Student: An aspartate juts from a loop at the binding site of this target, a plastocyanin/azurin family copper-binding protein from Burkholderiaceae.

The target sequence is: MQGHMQTQTQSPNAAVIRNFMFMPMAMTVKAGSTVTWKNLDGEPHTVVNDAGMFRSAALDQNDTYQFRFDKPGIYKIFCGIHPNMKQTITVQ

The starting nanobody is: QVQLQESGGGLVQPGGSLRLSCAASGTIISSKSNGWYRQAPGKERELVASIGKSGRINYAESVEGRFTISRDNVKNTLYLQMNSLKPEDTAMYYCRDFDRLSWGQGTQVTVSS

Structure prediction before any mutation:
């Protein structure tokens, strides 16, 4: 077999923070998936689950946070610095 | 446990200056992103200044040019220098380690003629 071409695909489990918003604001992932958030704003943000199951350190511009979702359910996310920024992640 | 204690508030005339201090324990302020919030009577808390891990600083538009955030890594202390104070700056001021969700008691700043 010849050499392999690597196909660069963006993870369906990728989120960004931009303009004081989580993008996408709603996403669905499979149980066992890891979601990655990247802050694209110059302002700091955090990724906080409102039930207290996880919480990122402050993310400066271009910092990332990852969390693996093993348990099915609905996870509400907000920014602890700007609490009206919200996201919903459904894990199936 | 992270403990943050604000001090330096008080009564000041318009145009005056105050320096707020935030002494930290249980965290290393220089390795974190931190900031100052304020809450005026009847309003929600607002972030007025932040300093990131790399030293990047952001200000709310309402205080830019008048307030300066800084930190002293030896004393593990966050500061807010407030110059050219206006009555609209009257609020309870809170410092915060952005890794934490809890709030302290704050320090009152009152600007009145």
């Amino acid at each position: 077999m010849q050499g392999h071409m690597q196909t660069q695909t963006q993870s369906p489990n990728a989120a960004v923070i931009r303009n004081f918003m989580f993008m996408p604001m709603a996403m669905t992932v499979k149980a066992g998936s890891t979601v990655t958030w990247k802050n694209l704003d110059g302002e700091p943000h955090t990724v906080v689950n409102d039930a207290g199951m996880f919480r990122s350190a402050a993310l400066d511009q271009n910092d990332t946070y990852q969390f693996r979702f093993d348990k099915p359910g609905i996870y509400k996310i907000f920014c602890g610095i700007h609490p009206n920024m919200k996201q919903t992640i459904t894990v199936q | 446990q992270v403990q943050l204690q604000e001090s330096g508030g008080g009564l000041v005339q318009p145009g005056g200056s105050l320096r707020l201090s935030c002494a930290a324990s249980g965290t290393i302020i220089s390795s974190k992103s931190n900031g100052w919030y304020r809450q005026a009577p009847g309003k929600e808390r607002e972030l007025v200044a932040s300093i990131g891990k790399s030293g990047r600083i952001n200000y709310a538009e309402s205080v830019e040019g008048r307030f300066t955030i800084s930190r002293d890594n030896v004393k593990n202390t966050l500061y807010l220098q407030m110059n050219s104070l206006k009555p609209e700056d009257t609020a309870m001021y809170y410092c915060r380690d952005f890794d934490r969700l809890s709030w302290g008691q704050g320090t009152q700043v009152t600007v009145s003629s």

How do they meet?

Tutor: The structures and binding effects are all predictions, not measurements, and may be mistaken. Numbering runs sequentially along each chain, with no antibody scheme. Your aspartate is target D60, which hydrogen-bonds to binder S33 in CDR1 and the backbone of K53 in CDR2. The binder's CDR3 lies against target P44, R55, A57, A58, G80 and I81.

Student: What does S to R at position 54 of the binder do?

Tutor: It is expected to help. The serine only grazes target D60. Arginine rests against D60, hydrogen-bonds to it through its own backbone, bonds to the backbone of target Q61 and forms a salt bridge with target D63. A long, positive side chain seems to suit this acidic patch. The edit joins the parent sequence, on which the next step builds.

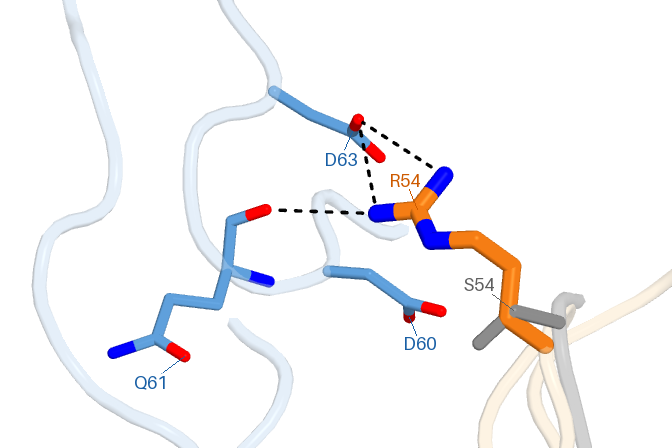
S to R at position 54 beside target D60, Q61 and D63, with the old side chain gray, the new one orange and target residues blue. These views use one predicted model apiece and draw its polar contacts as dashes; a bond that most other predictions lack is treated as absent in the text.

Student: And R to E at position 100, in CDR3?

Tutor: That comes out ahead in the prediction. The binder's arginine sits close to target R55, positive beside positive, whereas glutamate makes a salt bridge with it, probably turning repulsion into attraction. Meanwhile, binder L101 trades target G80 for V48, and binder R54 stops resting against target D60. This edit is kept too.

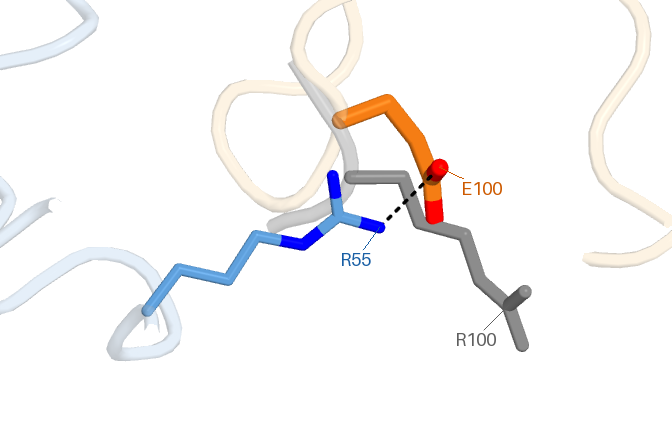
R to E at position 100, with target R55.

Student: What about F to A at position 98?

Tutor: It is predicted to be strongly deleterious. The binder's CDR3 phenylalanine lies against target P44 and I81, and with alanine no reliable arrangement of the complex emerges. A methyl group presumably cannot cover that nonpolar surface. The parent sequence keeps F98.

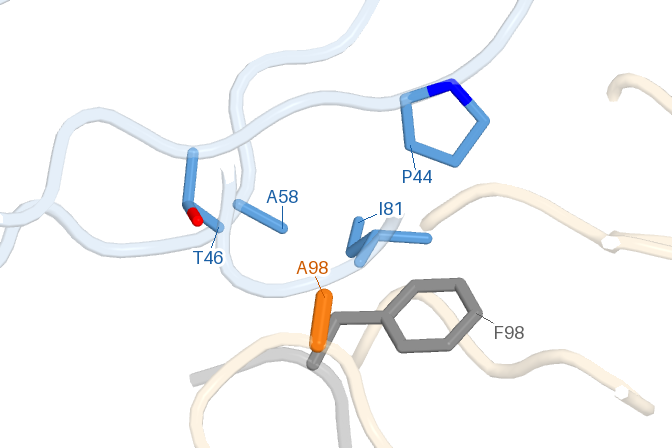
F to A at position 98, with target P44, T46, A58 and I81.

Student: How does K to N at position 53 fare?

Tutor: It scores far below the parent sequence. Lysine stretches along target D60, hydrogen-bonds to the backbone of target A58 and pairs with the charge of target D63. Asparagine retains only the bond from its own backbone to D60. It appears to lack both the reach and the charge, so lysine stays.

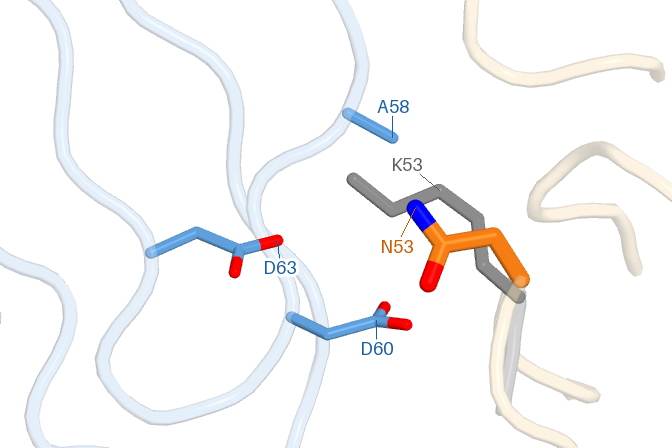
K to N at position 53, with target A58, D60 and D63.

Student: Suppose the edit is D to S at position 99?

Tutor: That is expected to hurt badly, and it is dropped. The CDR3 aspartate nestles against target A57 and hydrogen-bonds to the backbone of target A58. Serine may be too short to do the same, though this variant's placement is too uncertain to tell.

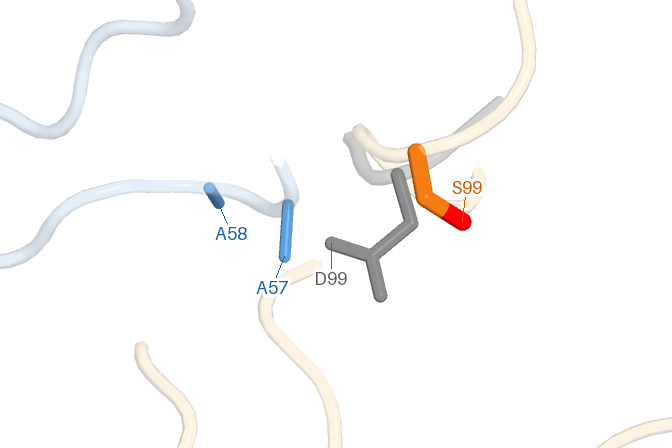
D to S at position 99, with target A57 and A58.

Student: What happens with F to V at position 98?

Tutor: It comes out far behind in the prediction, with no dependable binding geometry. Valine is nonpolar, but short and branched, so hydrophobicity alone seems not to replace the ring against target P44 and I81.

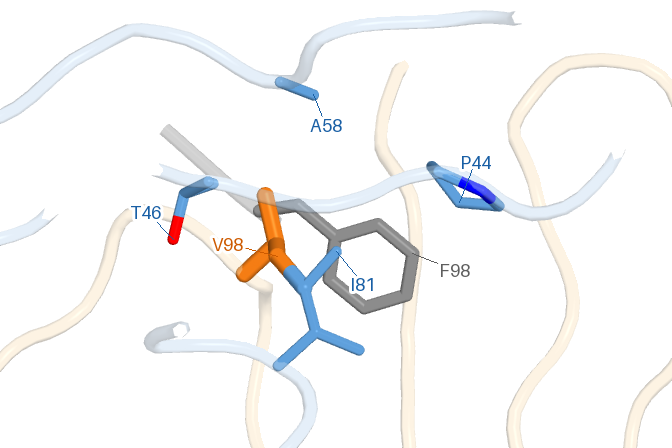
F to V at position 98, with target P44, T46, A58 and I81.

Student: And R to F at position 54?

Tutor: This is predicted to destabilize the complex greatly. Phenylalanine just brushes target D60, giving up arginine's links to target D60, Q61 and D63. Binder K53 gains a salt bridge with D60, but loses its close fit there and its bond to target A58. Bulk is apparently no substitute for charge and hydrogen bonding, and arginine remains.

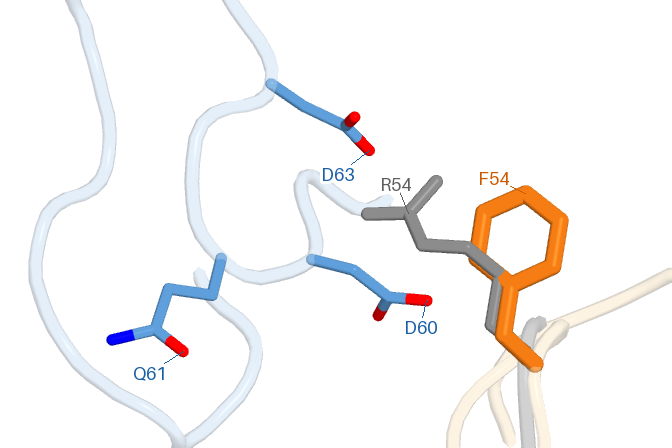
R to F at position 54, with target D60, Q61 and D63.

Student: What does R to Y at position 96 do?

Tutor: It scores far below the parent sequence and is set aside. This CDR3 arginine hydrogen-bonds to the backbone of target G80. A rigid tyrosine may be unable to reproduce that bond, but the variant cannot be placed well enough to check.

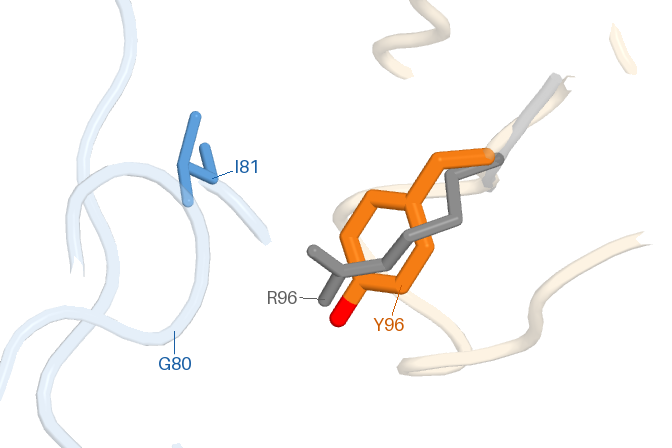
R to Y at position 96, with the variant laid onto the parent sequence's pose beside target G80 and I81.

Student: How about F to Y at position 98?

Tutor: It is expected to hurt a great deal. The ring survives, yet the model finds no convincing way to seat the binder. Perhaps the space by target P44 and I81 cannot accommodate an added polar hydroxyl.

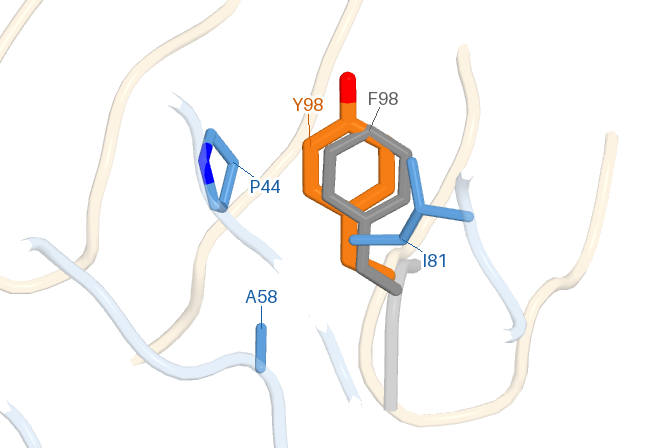
F to Y at position 98, with target P44, A58 and I81.

Student: What comes of S to A at position 33?

Tutor: The edit is predicted to be beneficial. Serine's hydrogen bond to target D60 disappears, and alanine settles against target P44. Binder R54 also regains its close contact with D60 and adds a salt bridge to it. Plausibly the methyl suits the proline, while removing the hydroxyl frees the aspartate for a charged partner. Alanine enters the parent sequence.

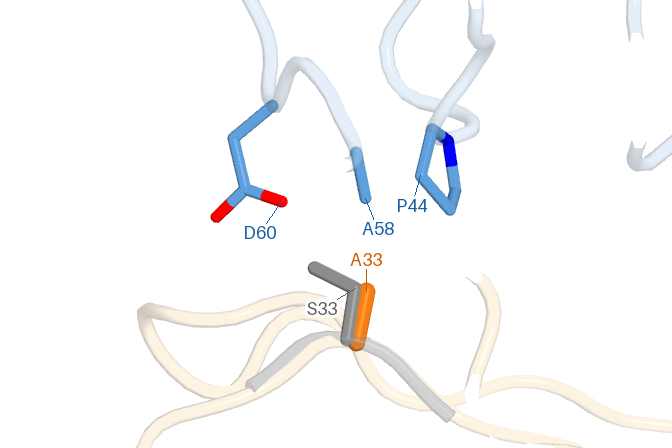
S to A at position 33, with target P44, A58 and D60.

Student: And F to W at position 98?

Tutor: That is predicted to be severely deleterious, leaving no trustworthy model of the complex. Tryptophan may be too large for phenylalanine's place against target P44 and I81. Together with the smaller and more polar replacements, it suggests a closely fitted nonpolar site.

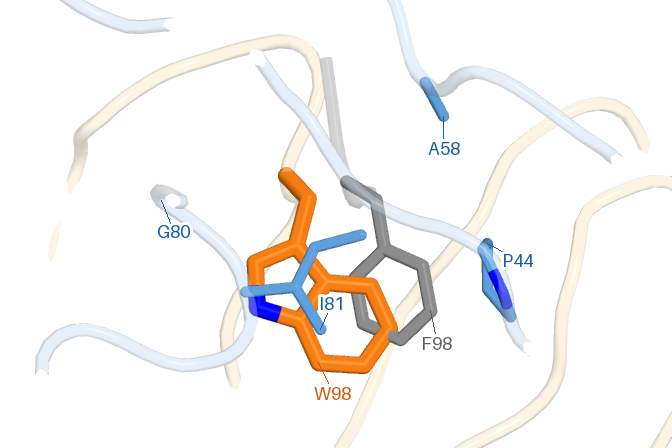
F to W at position 98, with target P44, A58, G80 and I81.

Student: What about S to A at position 30?

Tutor: It is predicted to be neutral. Neither residue at this CDR1 position keeps up a contact with the target, which probably explains the indifference. The parent sequence retains serine.

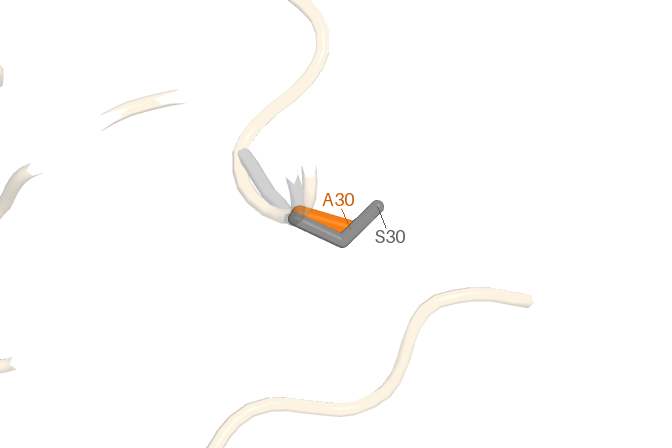
S to A at position 30, with no target residue near enough to draw.

Student: How does D to E at position 99 turn out?

Tutor: It comes out far behind in the prediction. Glutamate still touches target A57, but the bond to the backbone of target A58 is gone, and binder L101 leaves target V48. Since the charge is unchanged, the extra length is the likely problem.

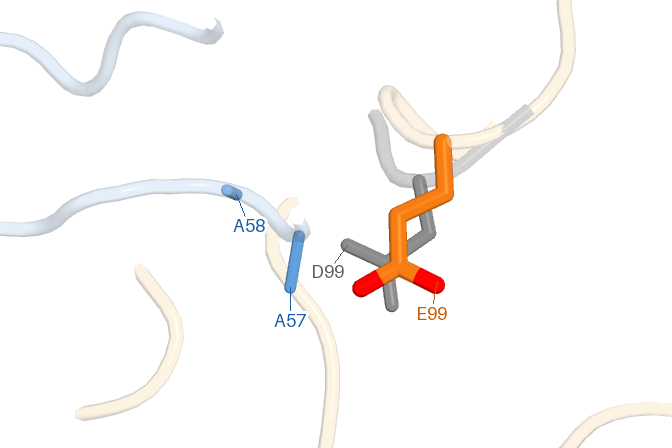
D to E at position 99, with target A57 and A58.

Student: And G to N at position 52?

Tutor: It scores below the parent sequence. The CDR2 glycine hardly meets target D60, while asparagine presses against both target P44 and D60. However, binder R54 loses its bond to the backbone of target Q61. The added side chain may disturb its neighbors, and glycine is retained.

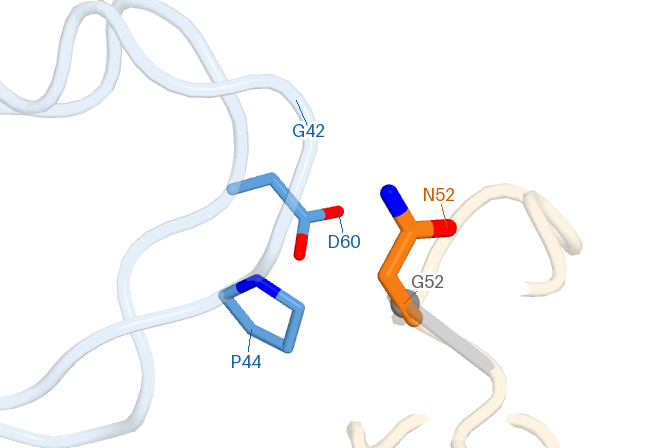
G to N at position 52, with target G42, P44 and D60.

Student: What follows from K to Y at position 53?

Tutor: This step is predicted to destabilize the complex severely. No clear binding arrangement remains, so the reason is a guess: a neutral ring probably cannot replace the flexible, charged lysine among target A58, D60 and D63.

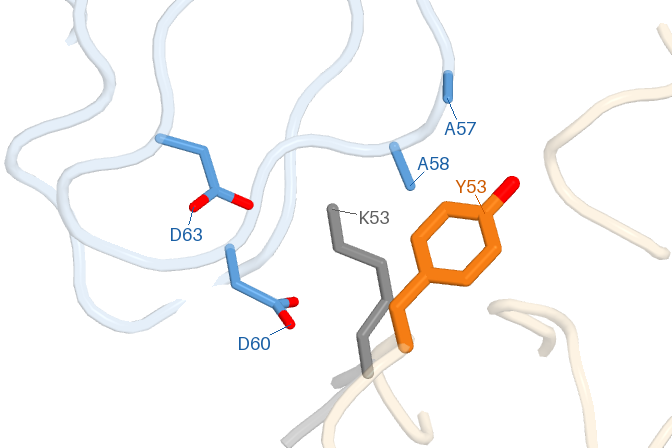
K to Y at position 53, with target A57, A58, D60 and D63.

Student: How about D to L at position 99?

Tutor: It is expected to hurt considerably. Leucine keeps the contact with target A57, but its side chain cannot hydrogen-bond to target A58. Binder A33 also parts from target P44, and binder L101 from target V48 and R55, suggesting that aspartate helps position the wider interface.

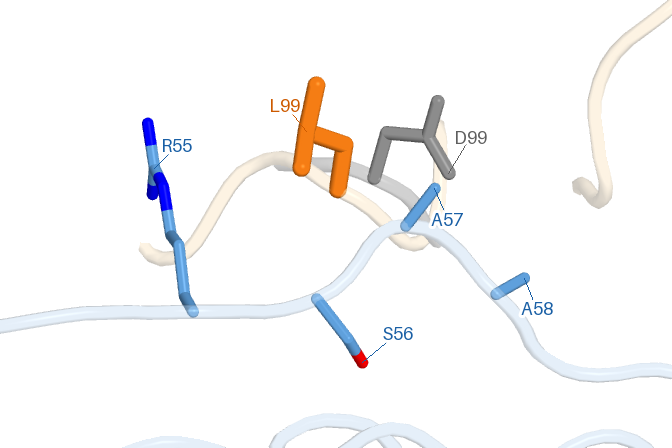
D to L at position 99, with target R55, S56, A57 and A58.

Student: And R to K at position 56 of the binder?

Tutor: That scores about level with the parent sequence. Lysine preserves this CDR2 position's contact with target G42 and loses the hydrogen bond to target Q61, so that bond seems to contribute little. The edit is not carried forward.

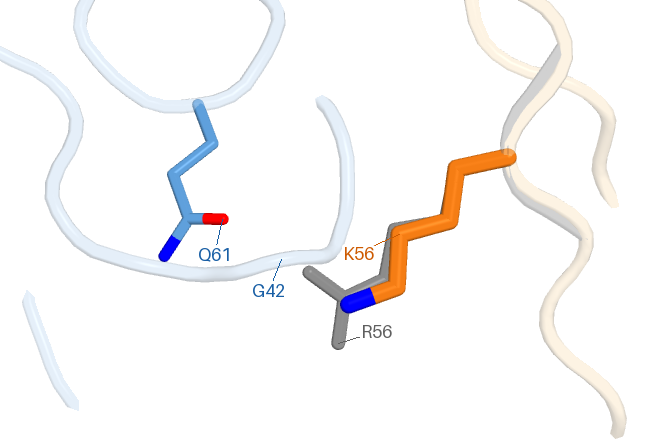
R to K at position 56, with target G42 and Q61.

Student: Which design comes out best overall?

Tutor: The one combining S to R at position 54, R to E at position 100 and S to A at position 33. It scores far above the start, and its interface is predicted with confidence.

Its sequence is: QVQLQESGGGLVQPGGSLRLSCAASGTIISSKANGWYRQAPGKERELVASIGKRGRINYAESVEGRFTISRDNVKNTLYLQMNSLKPEDTAMYYCRDFDELSWGQGTQVTVSS

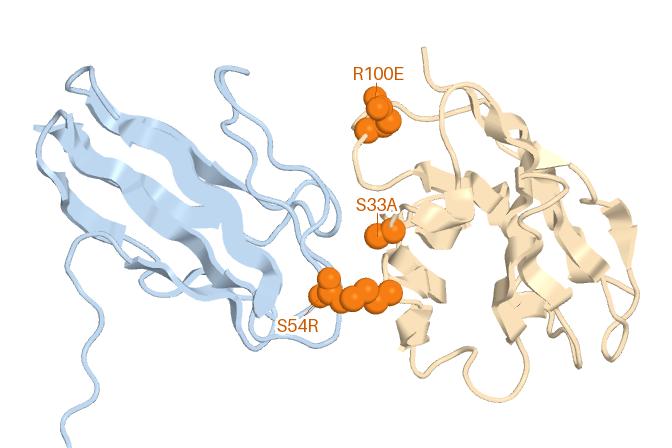
The whole final complex, with the target pale blue, the binder pale orange and the side chains that differ from the start as orange spheres.

Student: So what does this target want from a binder?

Tutor: The predictions favor long, positive side chains at binder positions 53 and 54, facing target D60 and D63, with alanine at binder position 33 against target P44. In CDR3 they favor phenylalanine at 98 for target P44 and I81, aspartate at 99 for the backbone of target A58, and arginine at 96 for the backbone of target G80. Glutamate is preferred to arginine at binder position 100. Its salt bridge with target R55 is not evident in the final model, so removing the like charge may be what matters.

Binder positions 30 and 56 tolerate the conservative edits tried. The predictions argue against replacing glycine with asparagine at binder position 52, removing the positive charge at 53 or 54, or changing 98 or 99, where even close chemical relatives are expected to weaken binding sharply.